# Mutating a minibinder against PqqA binding protein

The target was PqqA binding protein from Alphaproteobacteria.

Target sequence: MADGSSVPAFRRGVKFRFDTVRGAWVLLAPEKLFMPDEIAVEILKLVDGARTIDAIVEDLAARFDAPRDEIAADVVAALEDLSTRGAVAL

Starting binder: SNESEFKELMWVALRHLRKLRKYNQKVYQKYLKKVKKLKKEYEAAVGDDARIKELVKKFEKLKKKMKKAVREERAAHGEEGGDDDDN

Backbone model:
């Protein structure tokens, strides 16, 4: 269950890096590599283990001049999926 | 403003790219290139309101094509009725 006060963080051993060979951002986990989509990339750039989901939503809503409620829905959905995949702890 | 409109279109386009990537990698790559090109053109046009207005019009057309492509890919994959698509 993720709400606005939750603080997402990369799980132990997970790294978010730009892969120059693939020309794309990747998540490197101990057992696998997976490639987040473009929305997930923008969200993951803001995951630092200190920012709340609300703070991430504020930043993205301001950066994209988009409705906060729509950004929030997208952020929560993406982080819950990444949590299920084992990349992010909520 | 034209800048605000472009930025919001960008987030919507990223949402469509997410959906296309799920269904068809080739179609996804086609539209990813177009979105990236528009982003670069916008970055070069900062301060040129007439140019940004042209780019917004191009992006609106691209968004419509991407939305249609998402709908067609869902139908081809038997997932008709994805009503959560961004309008």
């Amino acid at each position: 269950m993720a709400d606005g006060s939750s603080v997402p963080a990369f799980r132990r051993g997970v790294k978010f890096r730009f892969d120059t060979v693939r020309g794309a951002w990747v998540l490197l986990a101990p057992e696998k590599l997976f490639m987040p989509d473009e929305i997930a990339v923008e969200i993951l750039k803001l995951v630092d283990g200190a920012r709340t989901i609300d703070a991430i939503v504020e930043d993205l809503a301001a950066r994209f001049d988009a409705p906060r409620d729509e950004i929030a829905a997208d952020v929560v959905a993406a982080l819950e999926d990444l949590s299920t995949r084992g990349a992010v702890a909520l | 403003s034209n800048e605000s409109e472009f930025k919001e279109l960008m987030w919507v386009a990223l949402r469509h790219l997410r959906k296309l990537r799920k269904y068809n990698q080739k179609v996804y790559q086609k539209y990813l290139k177009k979105v990236k090109k528009l982003k670069k053109e916008y970055e070069a046009a900062v301060g040129d309101d007439a140019r940004i207005k042209e780019l917004v019009k191009k992006f609106e057309k691209l968004k419509k094509k991407m939305k249609k492509a998402v709908r067609e890919e869902r139908a081809a994959h038997g997932e008709e009725g994805g009503d959560d698509d961004d309008n």

Every structure and binding outcome here came from computation, and nothing was measured.

## Round 1

The starting binder served as the template, meaning the best design so far. The first mutation was arginine 18 to leucine, in helix 1, where the arginine lay against target Ile39 and formed a salt bridge with target Asp37.

Were the binder to take on this leucine, the predicted result would be a large loss of binding, so it was dropped. No reliable complex emerged, probably because leucine could not pair with the aspartate's negative charge.

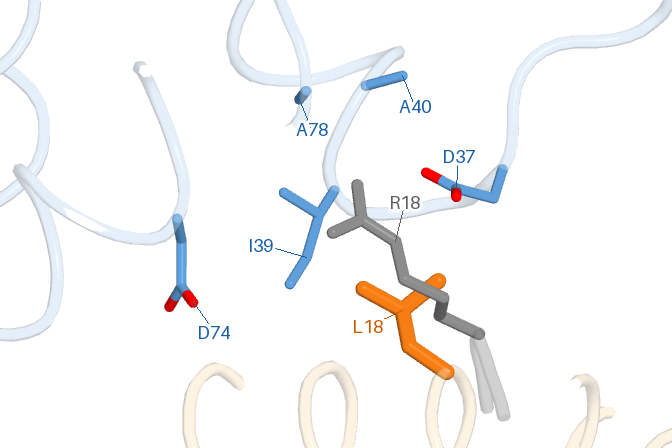
Arginine 18 to leucine near target Asp37 and Ile39, with the old side chain gray, the new one orange and target residues blue. The close-ups each come from a single predicted structure, whose polar contacts are dashed; some don't hold up in repeat predictions, and the text doesn't count them.

## Round 2

This round combined arginine 15 to leucine, arginine 18 to methionine and arginine 21 to glycine. Binder Arg15 had formed salt bridges with target Glu70 and Asp74, and Arg18 with target Asp37, while Arg21 hydrogen-bonded to the target backbone at Met35 and Pro36.

The computed effect on binding was strongly negative, and the template stayed. The binder could not be placed with confidence, plausibly because it had lost so much positive charge opposite an acidic surface.

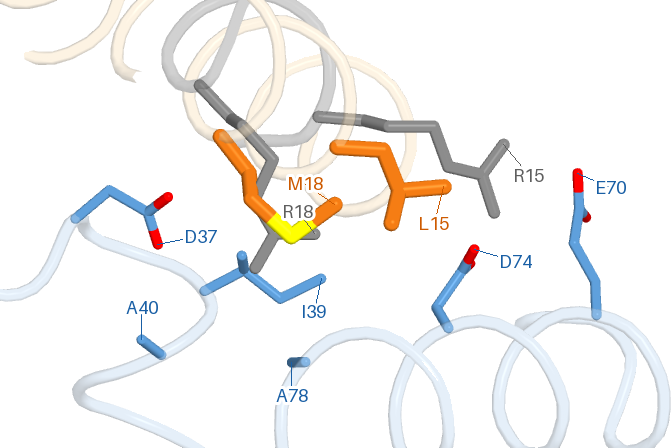
Arginine 18 to methionine and arginine 15 to leucine, near target Asp37, Glu70 and Asp74.

## Round 3

Alanine 44 to glutamate altered a helix 2 position with no steady target contact.

The variant was predicted to bring neither gain nor loss, and was not kept. The glutamate also stayed clear of the target, which likely explained the indifference.

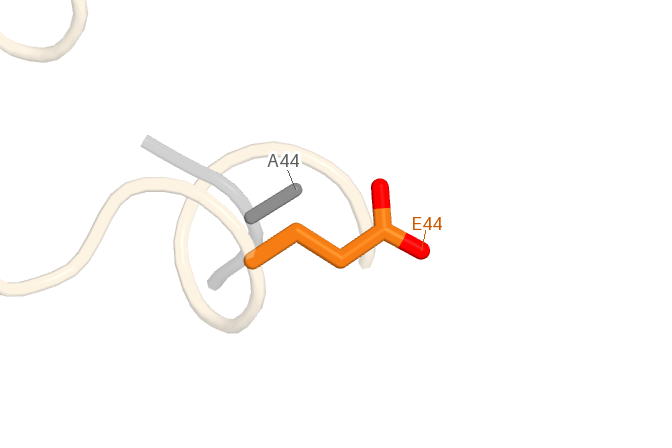
Alanine 44 to glutamate, with no target residue close enough to draw.

## Round 4

Lysine 7 to aspartate reversed the charge of a helix 1 residue that rested on target Phe64.

With this mutation the binder would be expected to lose affinity, so the lysine stayed. The aspartate still touched target Phe64, but a short, negative side chain probably suited an aromatic ring in acidic surroundings less well.

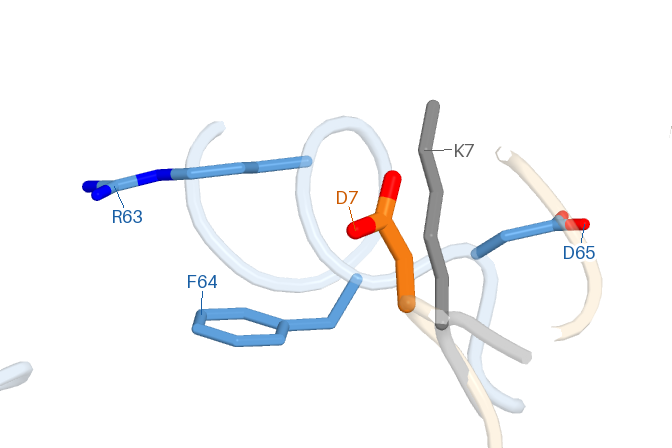
Lysine 7 to aspartate beside target Arg63, Phe64 and Asp65.

## Round 5

Lysine 7 to arginine came with arginine 15 to proline and leucine 32 to arginine. On the target, the old residues had contacted Phe64, the Glu70 and Asp74 pair, and Glu38, respectively.

The modelled effect on binding was severely negative, and all were discarded. No dependable pose was found. Proline was a natural suspect, since it disrupts helices and cannot form salt bridges, but it was not tested alone.

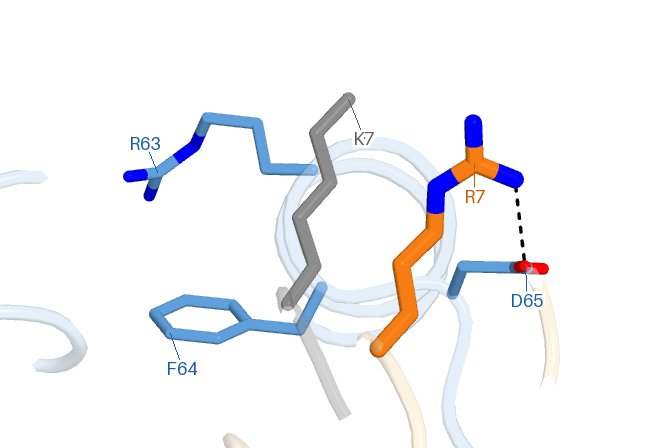
Lysine 7 to arginine beside target Arg63, Phe64 and Asp65.

## Round 6

Next came tryptophan 11 to phenylalanine with tyrosine 28 to valine. Binder Trp11 had nestled among target Ile39, Leu60, Phe64 and Ile71 and hydrogen-bonded to target Asp74. Binder Tyr28, in helix 2, had hydrogen-bonded to target Glu38.

This variant was one to drop, predicted to bind far worse. Its placement was uncertain. Neither new side chain could donate a hydrogen bond and both were smaller, so either could have been responsible.

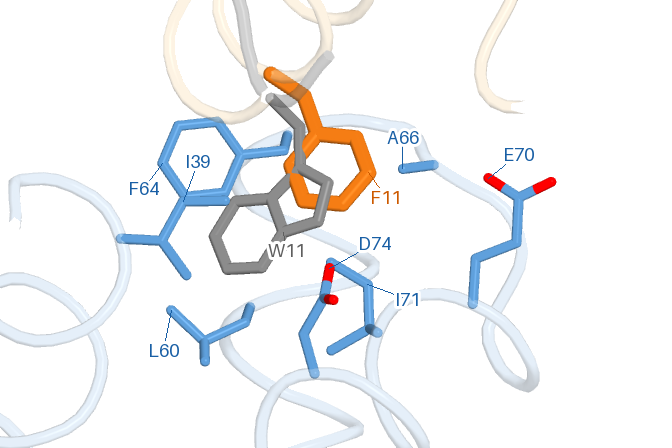
Tryptophan 11 to phenylalanine among target Ile39, Leu60, Phe64, Ile71 and Asp74.

## Round 7

Leucine 17 to proline replaced a helix 1 residue that only grazed target Glu38.

Were the binder to adopt it, the predicted result would be a steep loss of binding, so it was rejected. No convincing complex formed. With little direct contact to lose, the likely cause was distortion of the main binding helix, as proline lacks the backbone hydrogen that helical bonding needs.

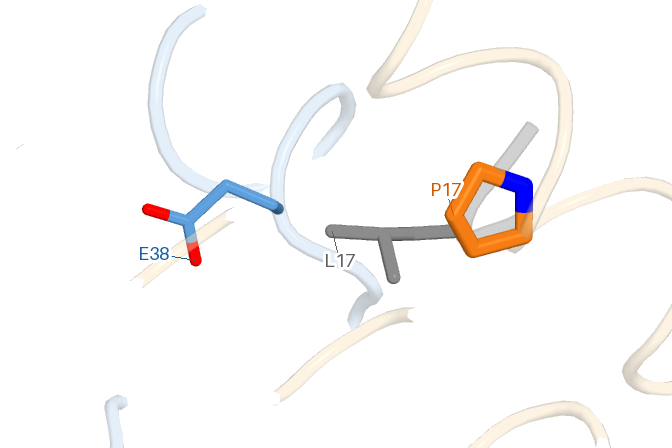
Leucine 17 to proline near target Glu38.

## Round 8

Serine 4 to valine was paired with leucine 17 to lysine. The serine, early in helix 1, had sat against target Asp65, and the leucine had brushed target Glu38.

The effect on predicted binding was sharply negative, leaving the template unchanged. There was no trustworthy pose, so contacts could not explain why such modest positions cost so much.

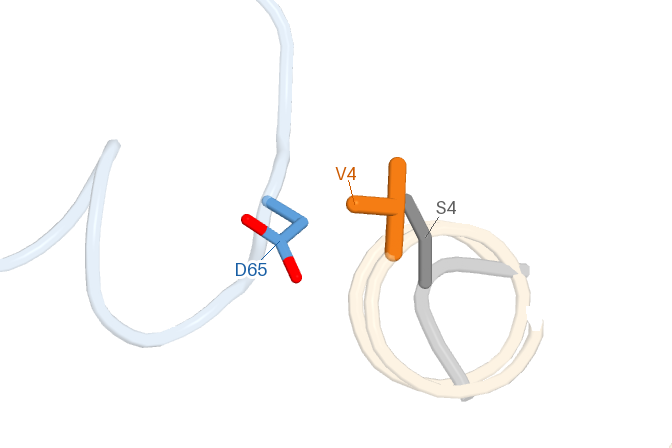
Serine 4 to valine near target Asp65, with the variant laid onto the template's pose.

## Round 9

Serine 4 to asparagine accompanied tryptophan 11 to phenylalanine, altering the binder's contacts with target Asp65 and with the hydrophobic patch around target Phe64.

The variant was discarded, with far weaker computed binding. It had no well-defined position on the target. Sharing phenylalanine with round 6 suggested that tryptophan's larger ring and hydrogen bond mattered, though neither round isolated that mutation.

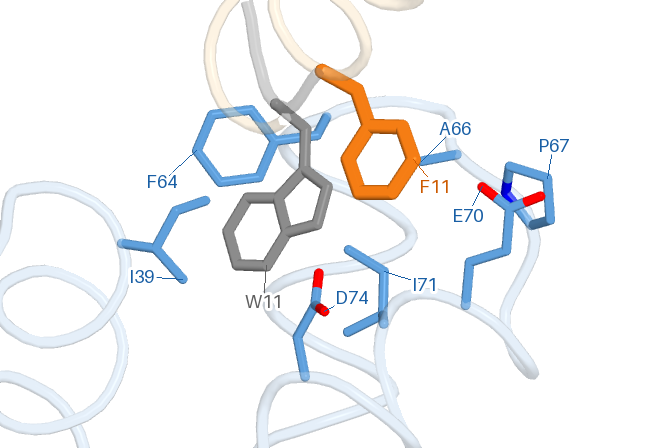
Tryptophan 11 to phenylalanine near target Ile39, Phe64, Ile71 and Asp74.

## Round 10

This round made serine 4 to methionine, arginine 18 to lysine and arginine 21 to tyrosine. The serine had touched target Asp65, while the arginines engaged the target's Met35 to Asp37 loop and nearby Ile39.

Taking these on would be expected to weaken binding, so none was kept. Binder Met4 hardly reached target Asp65, and binder Lys18 touched target Asp37 without a salt bridge. Binder Tyr21 lay against target Met35 and Asp37, keeping the backbone hydrogen bond to Met35 but not Pro36. The lost polar bonds may have outweighed new packing, including that of binder Trp11 on target Ala66.

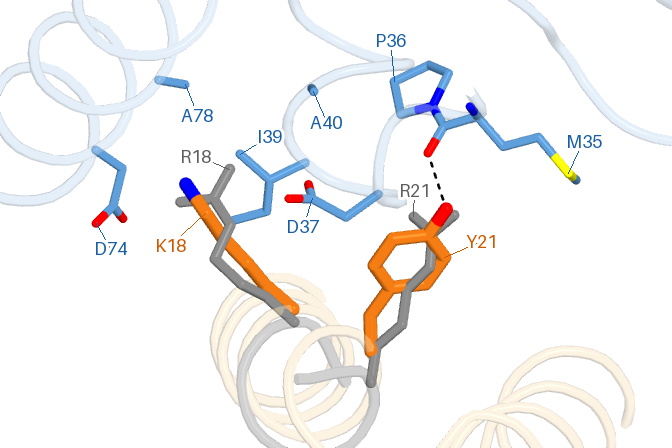
Arginine 18 to lysine and arginine 21 to tyrosine, near target Met35, Pro36 and Asp37.

## Round 11

Leucine 14 to isoleucine joined leucine 17 to phenylalanine and arginine 21 to methionine. Binder Leu14 had pressed against target Glu38 and Ile39, the other leucine skimmed Glu38, and the arginine held the target's loop backbone.

The predicted effect on binding was heavily negative, and the set was dropped. No reliable pose remained. Altered packing or the missing arginine hydrogen bonds could have contributed.

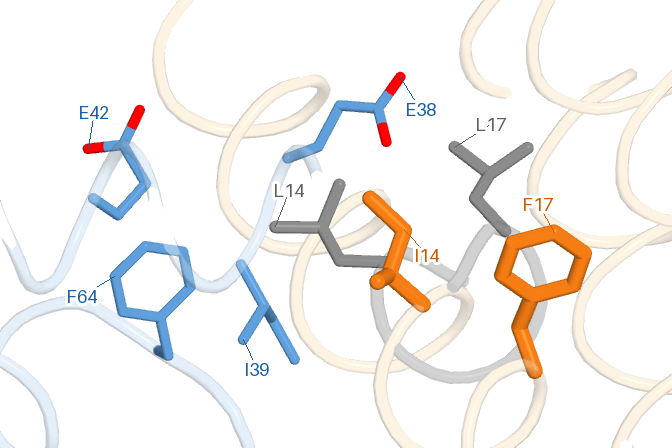
Leucine 14 to isoleucine and leucine 17 to phenylalanine, near target Glu38, Ile39, Glu42 and Phe64.

## Round 12

Leucine 14 to serine was tried with arginine 15 to tyrosine. The leucine had covered target Glu38 and Ile39, and the arginine had paired with target Glu70 and Asp74.

The variant was rejected, modelled as binding much worse. The complex was poorly defined, presumably because hydrophobic packing and charge pairing were removed together.

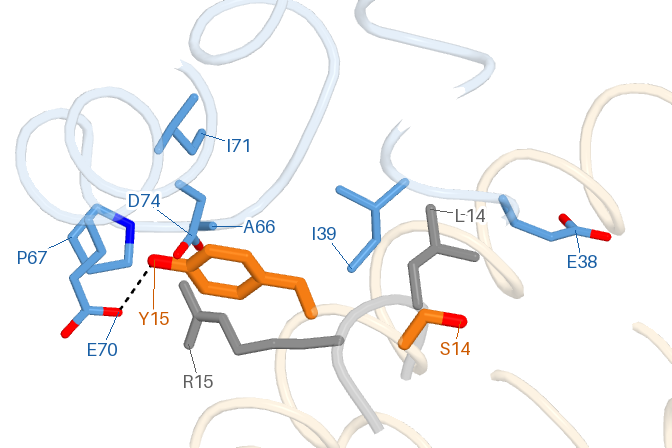
Arginine 15 to tyrosine and leucine 14 to serine, near target Glu38, Ile39, Glu70 and Asp74.

## Round 13

Glutamate 5 to aspartate and valine 12 to isoleucine changed helix 1 residues that had no lasting contact with the target.

Were the binder to take on both, the predicted result would be improved binding, and this became the template. Neither new residue made steady contact, so the contacts did not explain the gain, and neither mutation could be credited alone.

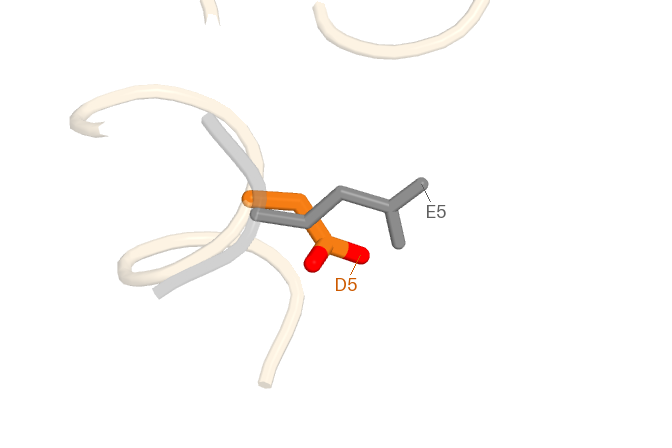
Glutamate 5 to aspartate, with no target residue near enough to show.

## Round 14

Serine 4 to lysine changed the binder residue resting against target Asp65.

Its computed effect on binding was negative, so the serine remained. The lysine still touched that aspartate but formed no salt bridge. One possibility was that a small side chain better suited the start of the helix.

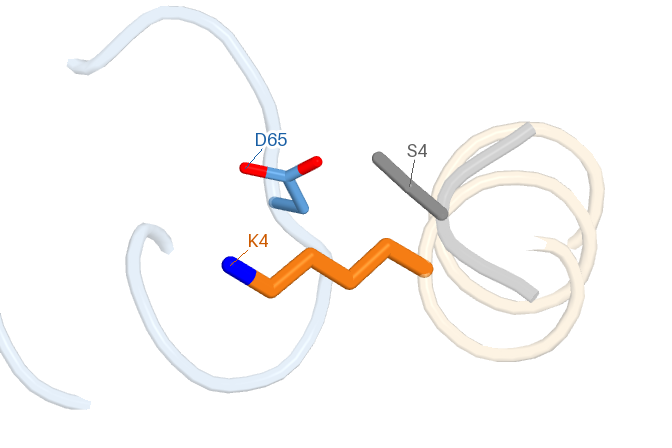
Serine 4 to lysine beside target Asp65.

## Round 15

Methionine 10 to serine, tryptophan 11 to isoleucine and leucine 32 to asparagine went in together. The methionine had leaned on target Phe64, the tryptophan on the surrounding hydrophobic patch, and the leucine on target Glu38.

This variant was set aside, with far poorer predicted binding. It could not be positioned reliably, probably because too much nonpolar surface disappeared at once.

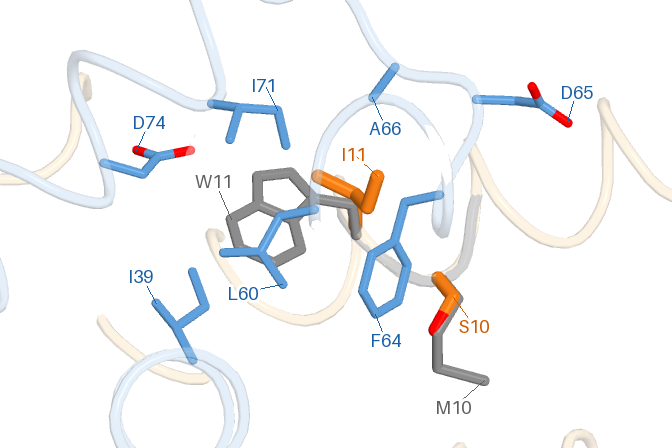
Tryptophan 11 to isoleucine and methionine 10 to serine near target Ile39, Leu60 and Phe64, with the variant laid onto the template's pose.

## Round 16

Arginine 21 to asparagine came with alanine 44 to glutamate and asparagine 87 to glutamine. Only the arginine had held the target steadily, through Asp37 and the backbone of Met35 and Pro36.

A binder carrying these would be expected to lose affinity, so the template stood. Binder Asn21 just grazed target Asp37, and binder Gln87 just grazed target Glu70. Since the position 44 mutation had been neutral alone, the lost backbone hydrogen bonds were the likeliest cause.

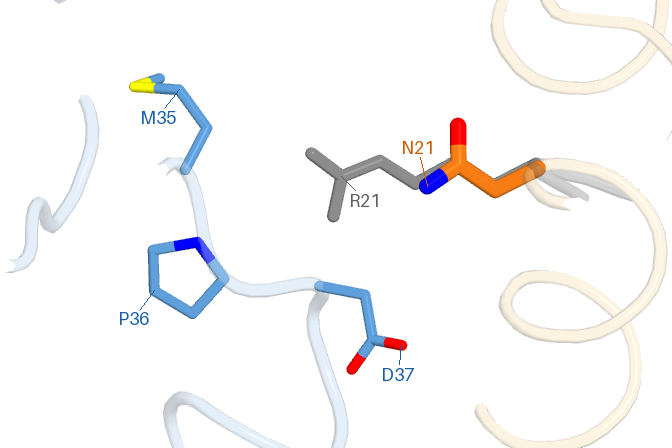
Arginine 21 to asparagine near target Met35, Pro36 and Asp37.

## Round 17

Leucine 14 to methionine replaced the helix 1 side chain lying on target Glu38 and Ile39.

The predicted effect on binding was strongly positive, making this the new template. Binder Met14 kept those contacts and also reached target Glu42 and Phe64, while binder Leu17 settled against target Glu38. Binder Lys7 lost a contact with target Asp65, and binder Arg21 its hydrogen bond to target Pro36. Methionine's longer, unbranched chain probably filled space that leucine could not reach.

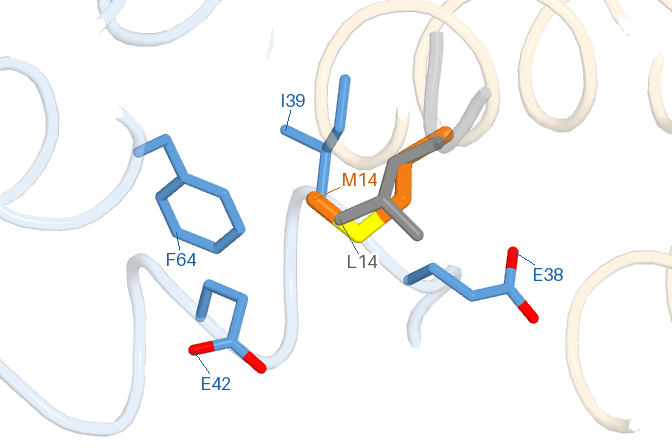
Leucine 14 to methionine among target Glu38, Ile39, Glu42 and Phe64.

## Round 18

Aspartate 86 to asparagine removed a charge from the binder's tail, at a position without steady target contact.

The variant showed no real gain or loss in computed binding and was not carried forward. The asparagine made no steady contact either, so it was probably too remote to matter.

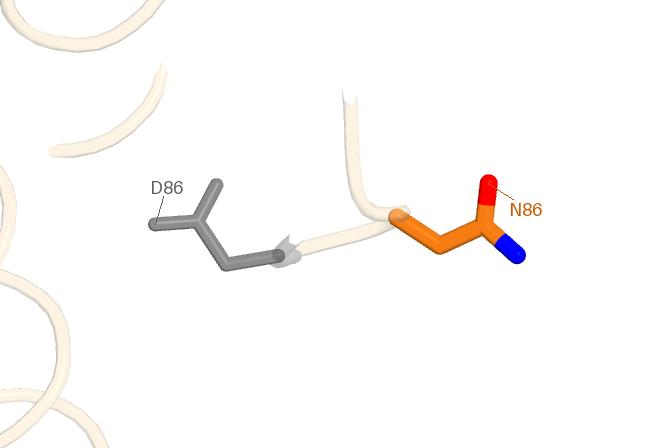
Aspartate 86 to asparagine, with the old binder laid onto the new pose and no target residue close enough to draw.

## Round 19

This round combined glutamate 8 to histidine, glutamate 41 to alanine and aspartate 86 to asparagine. Binder Glu8 had shared a backbone hydrogen bond with target Phe64, touched target Ala66 and sat near the like charge of target Glu70. The other two made no steady contact.

Were the binder to take on all three, the predicted result would be better binding, and they were kept. Binder His8 retained the old contacts, added packing against target Pro67 and Glu70, and hydrogen-bonded to that glutamate. Binder Arg15 also packed against target Glu70, while binder Met14 lost touch with target Glu42. Trading repulsion for a hydrogen bond was the likeliest explanation, although the histidine was never tested alone.

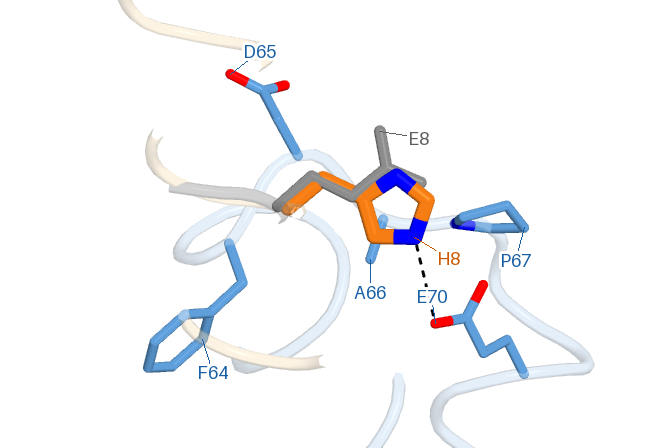
Glutamate 8 to histidine near target Phe64, Ala66, Pro67 and Glu70.

## The final design and what the target favored

The best design came from round 19, with a confidently modelled interface and far better predicted binding than the start. It carried the new residues Asp5, His8, Ile12, Met14, Ala41 and Asn86.

Final binder: SNESDFKHLMWIAMRHLRKLRKYNQKVYQKYLKKVKKLKKAYEAAVGDDARIKELVKKFEKLKKKMKKAVREERAAHGEEGGDDDNN

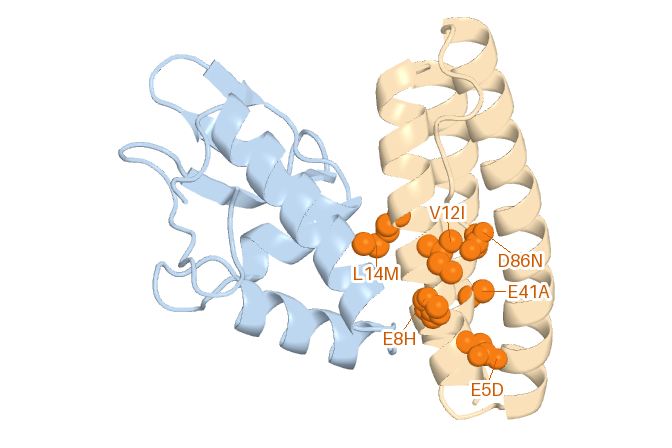
The final complex, with the target pale blue, the binder pale orange and side chains that differ from the start as orange spheres.

The predictions favored a helix with a hydrophobic center flanked by partners for the target's acids. At the center, binder Met10, Trp11 and Met14 gathered around target Phe64. Position 11 appeared to need a large ring able to hydrogen-bond to target Asp74, and position 14 did best with a long, flexible, nonpolar chain.

Around that center, the models favored binder Arg15 against target Glu70 and Asp74, binder Arg18 against target Asp37, and binder Arg21 reaching the backbone of target Met35. A hydrogen-bonding partner for target Glu70 seemed preferable to an acid at binder position 8. Binder Leu17, Tyr28 and Leu32 supported the interface at target Glu38.

The predictions argued against removing those arginines, shrinking the hydrophobic center, putting proline in helix 1 or placing aspartate at position 7. Positive charge alone was not enough, since lysine at position 4 lowered predicted binding despite sitting beside a target aspartate.